# Reading a nanobody's interface with a cyanobacterial DUF29 protein

The surface this nanobody covers is mostly helical, with leucines and an isoleucine set among glutamates and other polar residues, and a loop at the end of the chain alongside. It belongs to the target, a DUF29 family protein from Cyanophyceae. All structures and binding effects here are model predictions, and experiments might show something different.

Target sequence: MSWVSILLNYGNTRILLLHLIKQQAENRTTRSWEVSIRNSVREIQRENKRRQAGGYYLAPEELLEILAEAYLNAIDEASLEVEEGRYEAQELEKLVNQEKIINRALTLILPGESS

Starting nanobody: QVQLQESGGGLVQAGGSLRLSCAASERLDQFFFWGWFRQAPGREREFLAQILTDGGNRYYAESVKDRTTISRDNAKNTVYLEMNNLNADDTGIYFCAAFRLSSSGSRKALKYWGQGTQVTVSS

Modelled complex:
């Protein structure tokens, strides 16, 4: 995976994760958050479609690495926004489930077939 | 020390079916997702299927999606691959893989691979 691809997807993955964190932490959604999620997913998918199957799409494990790294910054940014900054990042981490948030992001980016 | 052991490979007739198992040394829910890959001689390892641990959403490579099923049995710590209508291009070594995040501050993806099981399709 090239550094350019990581950096490009990283920004959109951070924005996606930010809003998924806010949805879980506040147990609600807004139209603005839904738009941000949809746009972030669309941009991530568009970048991945520039690659042929096996060559142009990120492998699922590569996407997991990008999401995991972006999550560190997303949780920090979310701590400033969730309930108008009520929680420090460390406190916010205890209120949300990182694994479920990353799984939701994977599902949105790689929809596949549901079971 | 995560250990993955594939079984169920061997010789299969063209048009036949493949059923592989992957026994894990840890609970399946300790990982984000599980996958199956294969590698034909002289080729790069090819993604076939994955299943997310939470929710069970499944994703397949387009080339095999119409004849392939990934599934799991959490009680047995086992992931399965079924593939029908095999042909010579399906010959190769099939690998099970599991993916999770490190517990360290970097939260890097950790990748665990089985030893692989040979599948040979004869005409």

Numbering runs sequentially along each chain, not by an antibody scheme. At the start, the binder's CDR1 lies across the helices, from target P60 and L64 to I102 and L106. CDR2 reaches target N103, L106 and the terminal loop, while CDR3 runs from target E61 to L72 and Q98.

Each variant is built on the running best and compared with it. Its substitutions are carried forward only if predicted binding improves.

## 1. F32H/N57K/R107G

Could F32H/N57K/R107G boost binding to the target?

Prediction: No, it likely reduces binding. Binder F32 lies against target L64, E99, I102 and N103, binder N57 hydrogen-bonds to the backbone of target P111, and binder R107 reaches target L72 and Q98. The variant cannot be placed reliably, and with all three CDRs altered, no single substitution can be blamed.

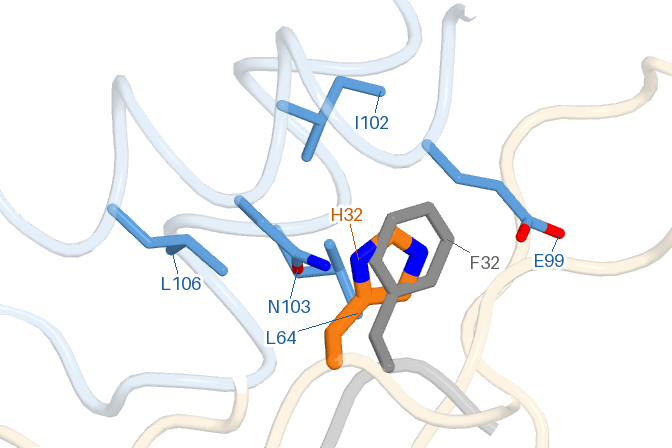
F32H near target L64, I102 and L106, with the old side chain gray, the new one orange and target residues blue. These views use one predicted model apiece and draw its polar contacts as dashes; the discussion ignores those that don't recur across predictions.

## 2. R107K

Is binding lost with R107K in CDR3?

Prediction: No, it is roughly preserved. The arginine rests on target L72 and hydrogen-bonds to Q98. Lysine is also long and positive, which may make it a fair stand-in, but its pose is uncertain. The starting design remains the running best.

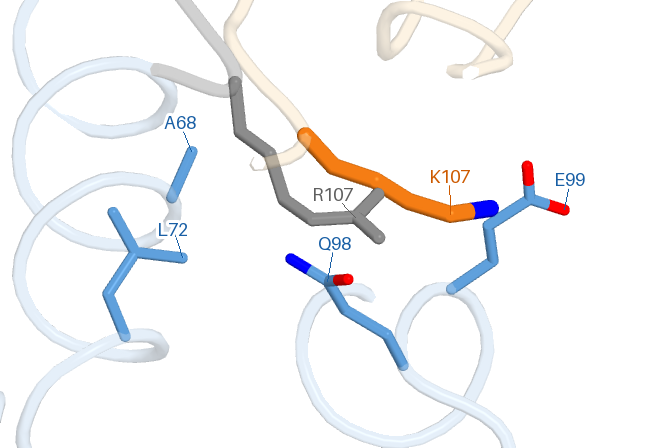
R107K with target A68, L72, Q98 and E99.

## 3. F32Y

What happens to affinity when F32Y is introduced into CDR1?

Prediction: Affinity holds about steady. Tyrosine keeps the phenylalanine's contacts with target L64, E99, I102 and N103 and also reaches L106. The site seems to accept the added hydroxyl without rewarding it, so F32 stays.

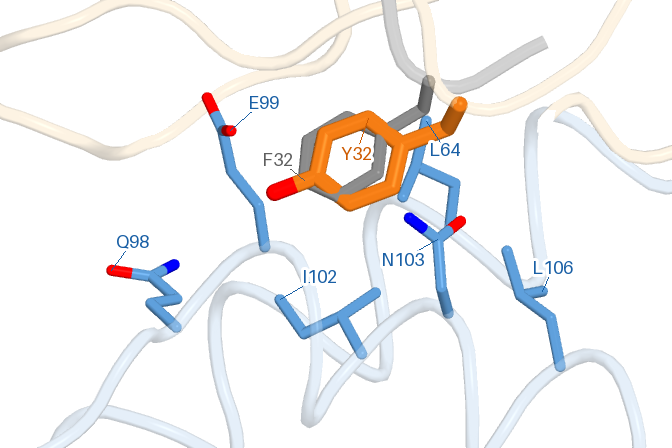
F32Y among target L64, E99, I102, N103 and L106.

## 4. L101Y

Would you expect L101Y in CDR3 to destabilise the complex?

Prediction: Yes, the complex is likely destabilised. The binder's leucine sits against target L64 and A68, a nonpolar spot on a helix. No dependable pose emerges with tyrosine, whose long, rigid ring may fit less well than a branched aliphatic side chain.

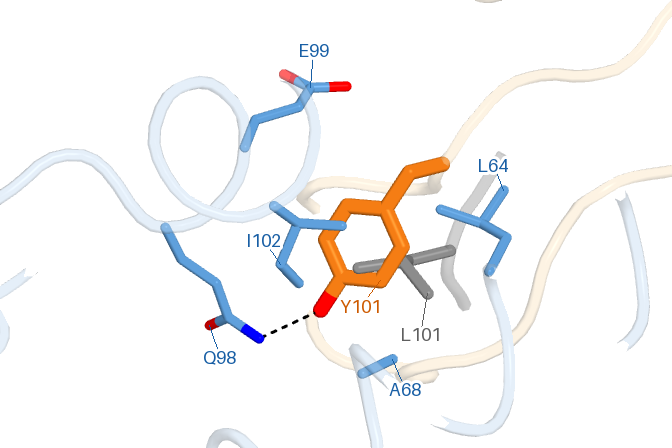
L101Y beside target L64, A68 and I102.

## 5. D54W/R107S/A109N

I only have budget for variants that improve binding. Does D54W/R107S/A109N qualify?

Prediction: It doesn't; binding goes down. Binder D54 meets target N103, binder R107 meets target L72 and Q98, and binder A109 meets target L64 and E65. The variant's placement is unresolved. A bulky indole, a shortened side chain or an amide beside leucine could each contribute.

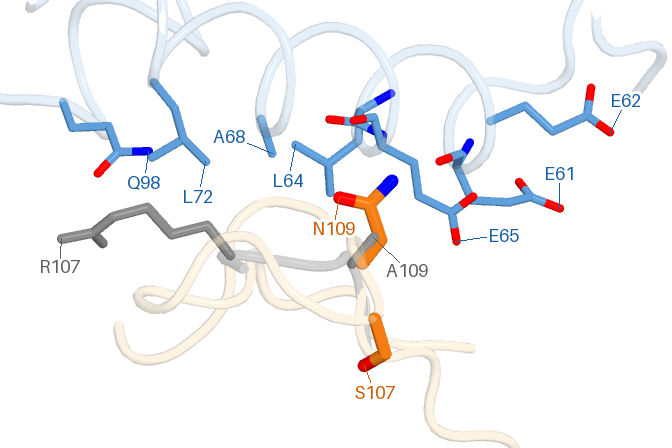
R107S and A109N laid onto the earlier design's pose, near target L64, E65, L72 and Q98.

## 6. F32T

In the computational model, does F32T tighten or loosen the complex?

Prediction: It loosens the complex. The CDR1 phenylalanine spans target L64 and the neighbouring helix at E99, I102 and N103. Threonine is probably too short to bridge them, which may matter with the rest of the binder as it stands, though the variant gives no trustworthy pose.

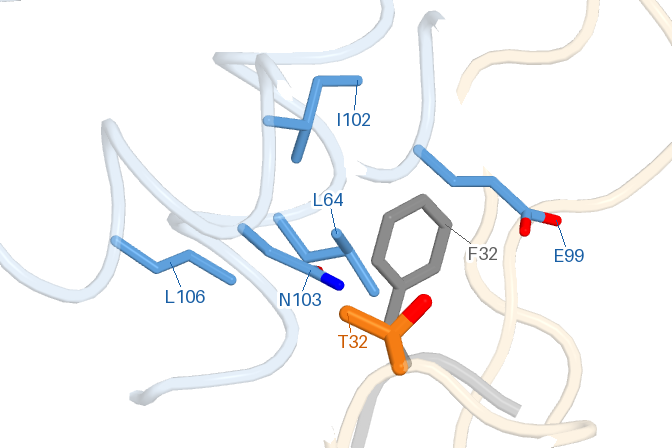
F32T with target L64, E99, I102 and N103.

## 7. L101H

Could L101H strengthen the binder's hold on the target?

Prediction: No, it likely weakens it. Histidine's position cannot be pinned down. It is smaller than tyrosine but still a flat, polar ring, and plausibly a poor replacement for leucine against target L64 and A68.

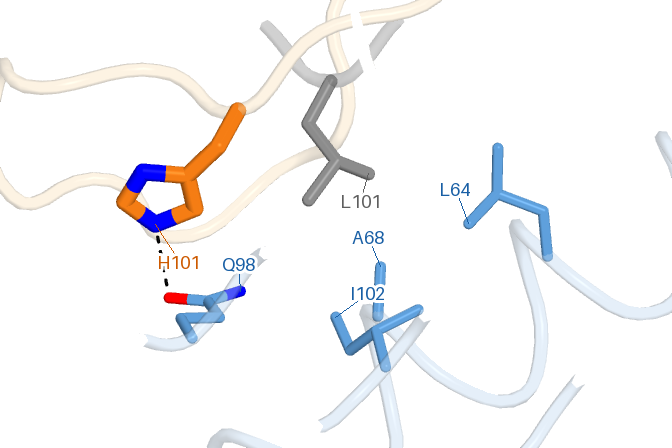
L101H near target L64, A68, Q98 and I102.

## 8. Y59G

Is binding lost with Y59G in CDR2?

Prediction: Yes, binding declines. The tyrosine only grazes target G112, too little to explain the result, and the variant's pose is unclear. Glycine may make CDR2 floppier or remove support for neighbouring binder residues.

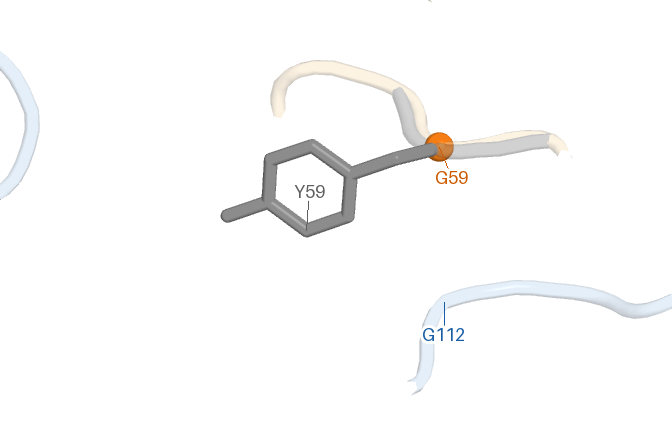
Y59G laid onto the earlier design's pose, beside target G112.

## 9. L52A

What happens to affinity when L52A is introduced into CDR2?

Prediction: Affinity falls. Binder L52 makes a hydrophobic contact with target L106. Alanine's methyl group probably falls short and leaves that leucine less covered, although there is no firm pose to confirm it.

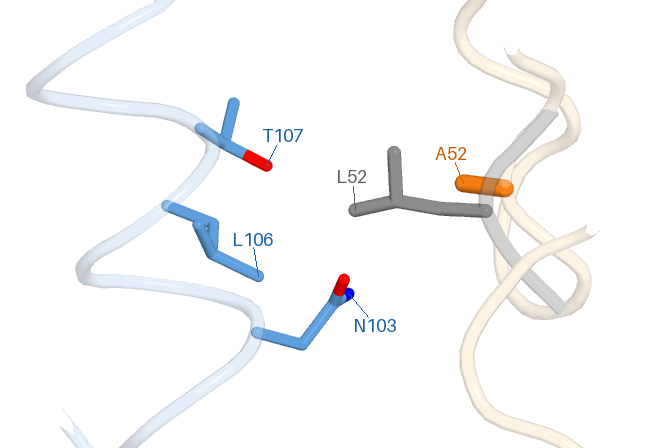
L52A with target N103, L106 and T107.

## 10. L101E

Would you expect L101E to destabilise the complex?

Prediction: Yes, it is likely less stable. The variant finds no convincing placement. Glutamate would bring a carboxylate to nonpolar target L64 and A68, on a face already rich in acids, and shedding its water there is probably costly.

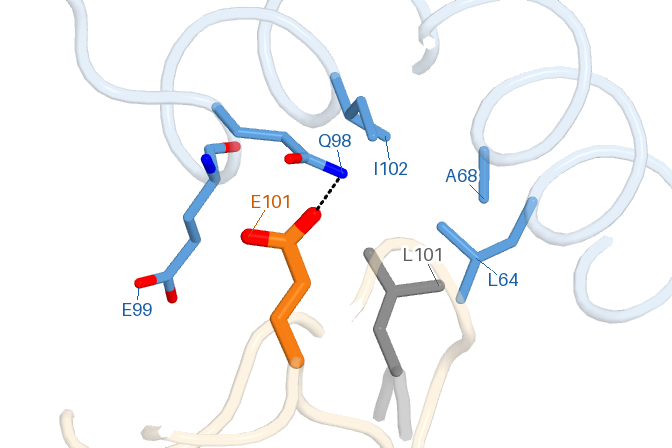
L101E near target L64, A68 and E99.

## 11. F33W/L52Y/D54R

With a budget only for improvements, does F33W/L52Y/D54R qualify?

Prediction: It doesn't; binding goes down. Binder F33 covers target P60, E61, L64 and L106, binder L52 shares that last leucine, and binder D54 meets target N103. Every replacement is larger and one reverses a charge, so crowding is plausible. The pose is in doubt, and the individual effects cannot be separated.

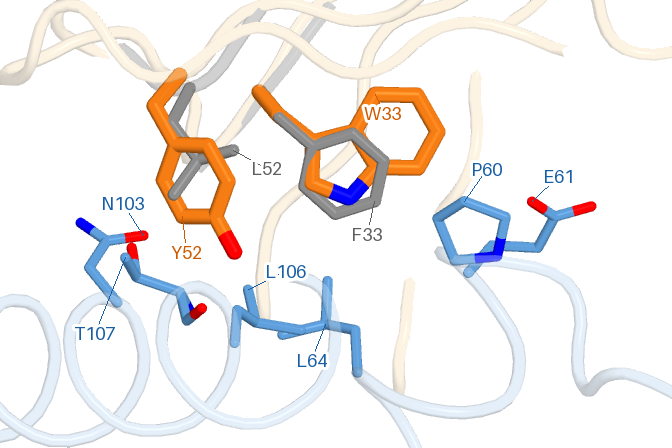
F33W and L52Y laid onto the earlier design's pose, near target P60, E61, L64 and L106.

## 12. A109V

In the model, does A109V in CDR3 tighten or loosen the complex?

Prediction: It tightens the complex. Valine meets target L64 and E65, as alanine does, but its extra methyl groups probably fill the space better. Elsewhere, binder framework residue F37 now contacts target E61, and binder D54 forms a salt bridge with target K100. A109V joins the running best.

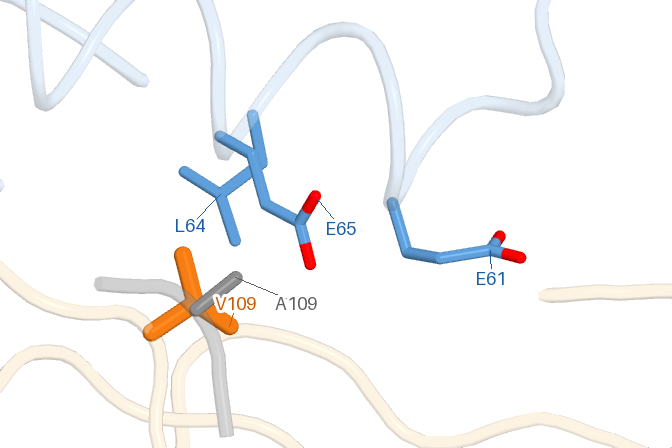
A109V against target E61, L64 and E65.

## 13. L101Q

Could L101Q boost binding to the target?

Prediction: No, it likely reduces binding sharply. In the running best, binder L101 lies against target L64 and Q98, whereas the glutamine variant cannot be located with confidence. Glutamine is uncharged and close to leucine in size, so polarity itself seems unwelcome, in keeping with tyrosine, histidine and glutamate.

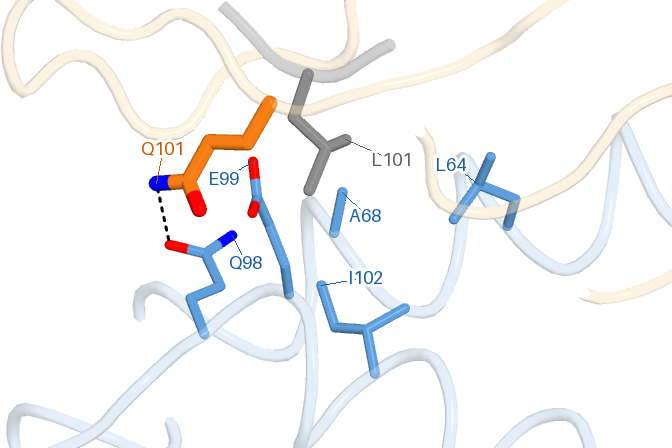
L101Q with target L64, A68, Q98 and I102.

## 14. D54E/R107K/K111N

Is binding lost with D54E/R107K/K111N?

Prediction: Yes, binding declines steeply. Binder D54 has a salt bridge to target K100 and a backbone hydrogen bond to N103. Binder R107 hydrogen-bonds to target Q98, and binder K111 pairs with target E65. The new pose is unreliable. R107K alone was about neutral in the starting design, so suspicion leans toward the longer acid or the lost lysine charge, though neither is isolated.

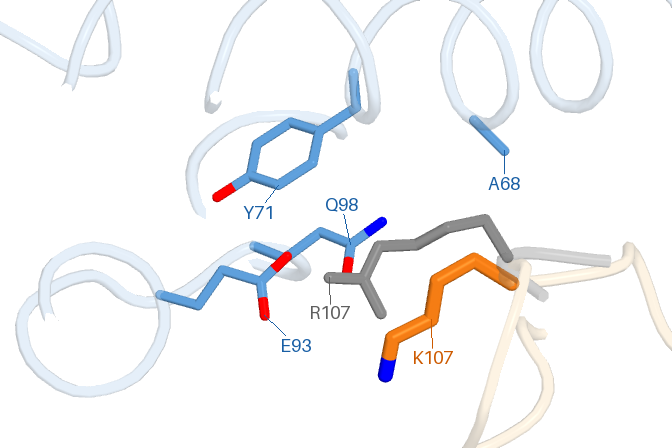
R107K near target A68, Y71, E93 and Q98.

## 15. G55N

What happens to affinity when G55N is introduced into CDR2?

Prediction: Affinity rises. The glycine has no lasting contact, while asparagine brushes target T107 and S115. Binder Q50 gains a hydrogen bond to the backbone of target E61, binder E62 gains one to the backbone of target G55, and binder D54 settles against target N103. The benefit may come from reseating the loop more than from the amide's light touch. G55N is carried forward.

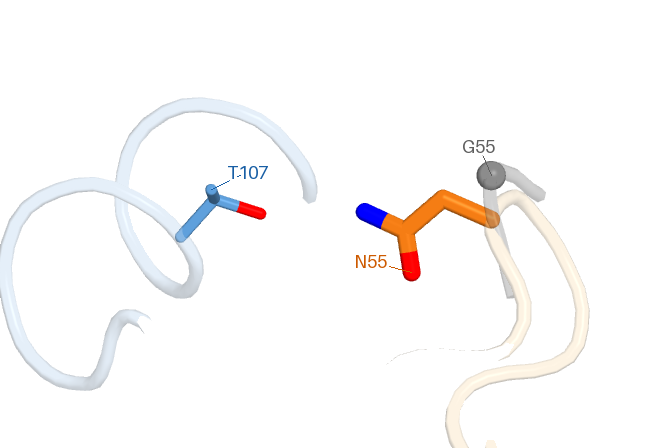
G55N beside target T107.

## 16. F32T

Would you expect F32T to destabilise the complex, now that the binder carries G55N/A109V?

Prediction: No, the complex is likely stabilised, and by a wide margin. Threonine keeps target L64 but gives up the ring's contacts with E99, I102, N103 and L106. Binder N55 now hydrogen-bonds to target T107, while binder Q50 loses its bond to the backbone of target E61.

The same substitution lowered predicted binding in variant 6, so the background matters. Perhaps, with V109 and N55 helping to hold the binder, removing the ring lets CDR2 sit more favourably. F32T enters the running best.

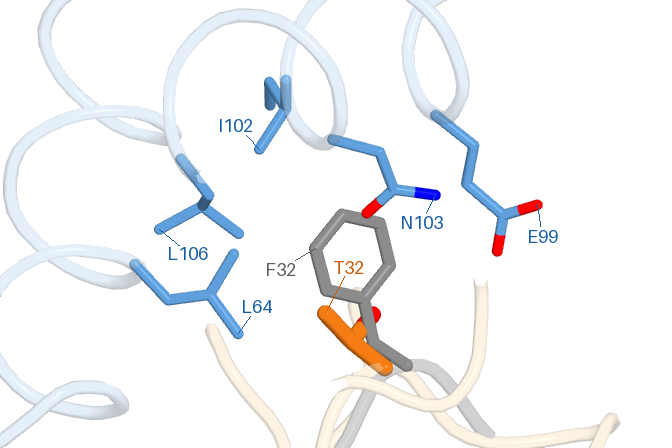
F32T with target L64, E99, I102, N103 and L106.

## 17. N55D

If I can only pay for improvements, does N55D qualify?

Prediction: It doesn't; binding drops a long way. Binder N55 hydrogen-bonds to target T107, and no secure pose is found with aspartate. The shape is nearly identical, but the side chain loses its hydrogen-bond donor and puts a second negative charge next to binder D54. Either could explain the drop.

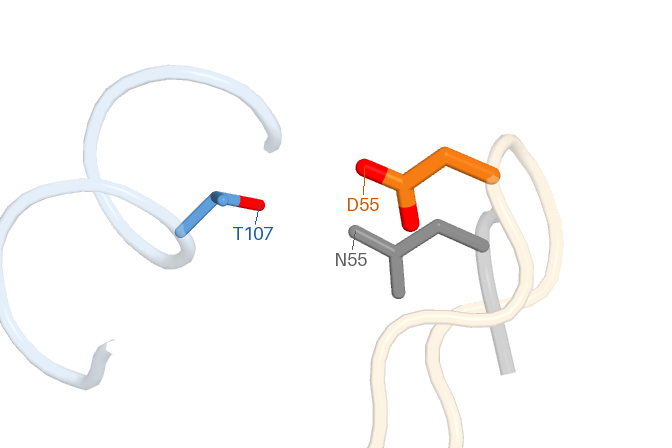
N55D next to target T107.

## 18. G105H

In the model, does G105H in CDR3 tighten or loosen the complex?

Prediction: It loosens the complex considerably. The glycine skims target L72 and Q98, and histidine makes no persistent contact. Further away, binder F33 loses target L106, and binder Q50 loses a hydrogen bond to target E61. The loop may need a backbone shape that glycine adopts easily, and changing it could shift the whole binder.

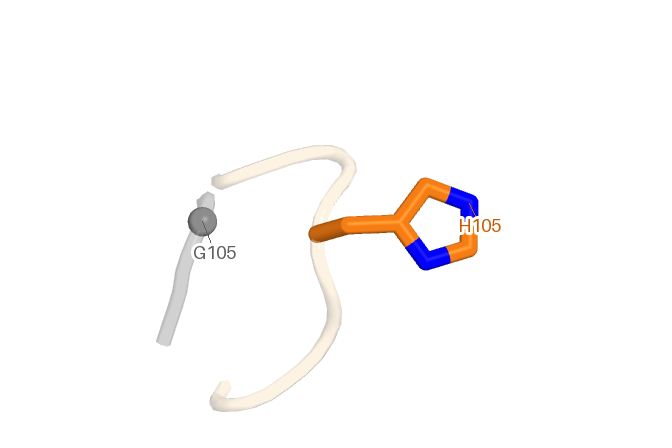
G105H, with no target residue close enough to be drawn.

## 19. F33L/N57R/R107G

Could F33L/N57R/R107G boost binding to the target?

Prediction: Yes, it likely boosts binding. Binder L33 keeps target P60, E61 and L64 but releases L106. Binder R57 retains the hydrogen bond to the backbone of target P111 and also reaches S114. Binder G107 only skirts target A68, E69 and L72, where arginine leaned on L72.

Binder Y59 takes over target L106 from binder L52, and binder L101 gains target Q98 and E99. Smaller side chains may allow this rearrangement, but the credit belongs to the set, which is kept. R107G was also part of variant 1, where predicted binding fell.

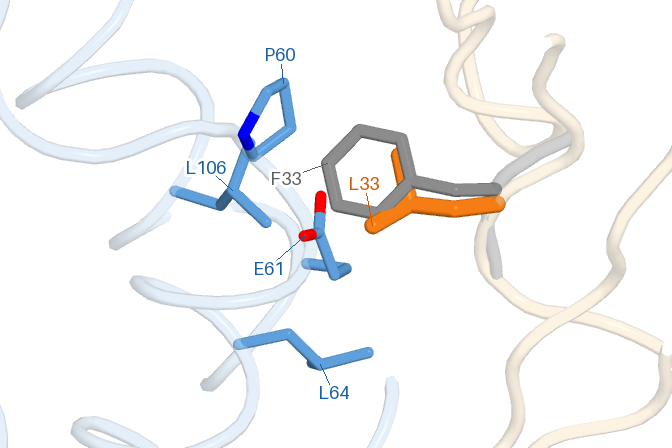
F33L against target P60, E61, L64 and L106.

## What this target asks of a binder

The best design overall carries F32T/F33L/G55N/N57R/R107G/A109V. Its predicted binding is far better than that of the starting nanobody, and its interface is modelled with confidence.

Final sequence: QVQLQESGGGLVQAGGSLRLSCAASERLDQFTLWGWFRQAPGREREFLAQILTDNGRRYYAESVKDRTTISRDNAKNTVYLEMNNLNADDTGIYFCAAFRLSSSGSGKVLKYWGQGTQVTVSS

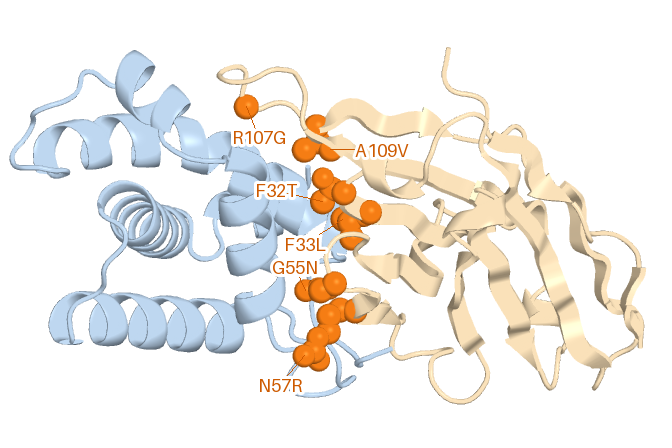
The whole final complex, with the target pale blue, the binder pale orange and side chains that differ from the start as orange spheres.

The predictions favour compact, largely nonpolar side chains around target L64, supplied by binder T32, L33, L101 and V109. Leucine at binder position 101 is preferred to every polar or charged replacement tried, and valine beats alanine at 109. Threonine at 32 is favoured only in the background containing N55 and V109.

The target's acids have specific partners in the model. Target E61 hydrogen-bonds to binder Q50 and is flanked by binder L33, F37 and F99, while target E65 forms a salt bridge with binder K111. Framework residue F47 adds nonpolar cover over target A59 and P60.

Toward the end of the target chain, the predictions favour hydrogen bonding from CDR2. A neutral amide at binder position 55 suits target T107, binder R57 and R58 engage the terminal loop's backbone, and binder Y59 covers target P60, L106 and L110.

They argue against polarity at binder position 101, aspartate at 55, histidine in place of G105, and cutting back L52 or Y59, at least in the backgrounds where each was tried.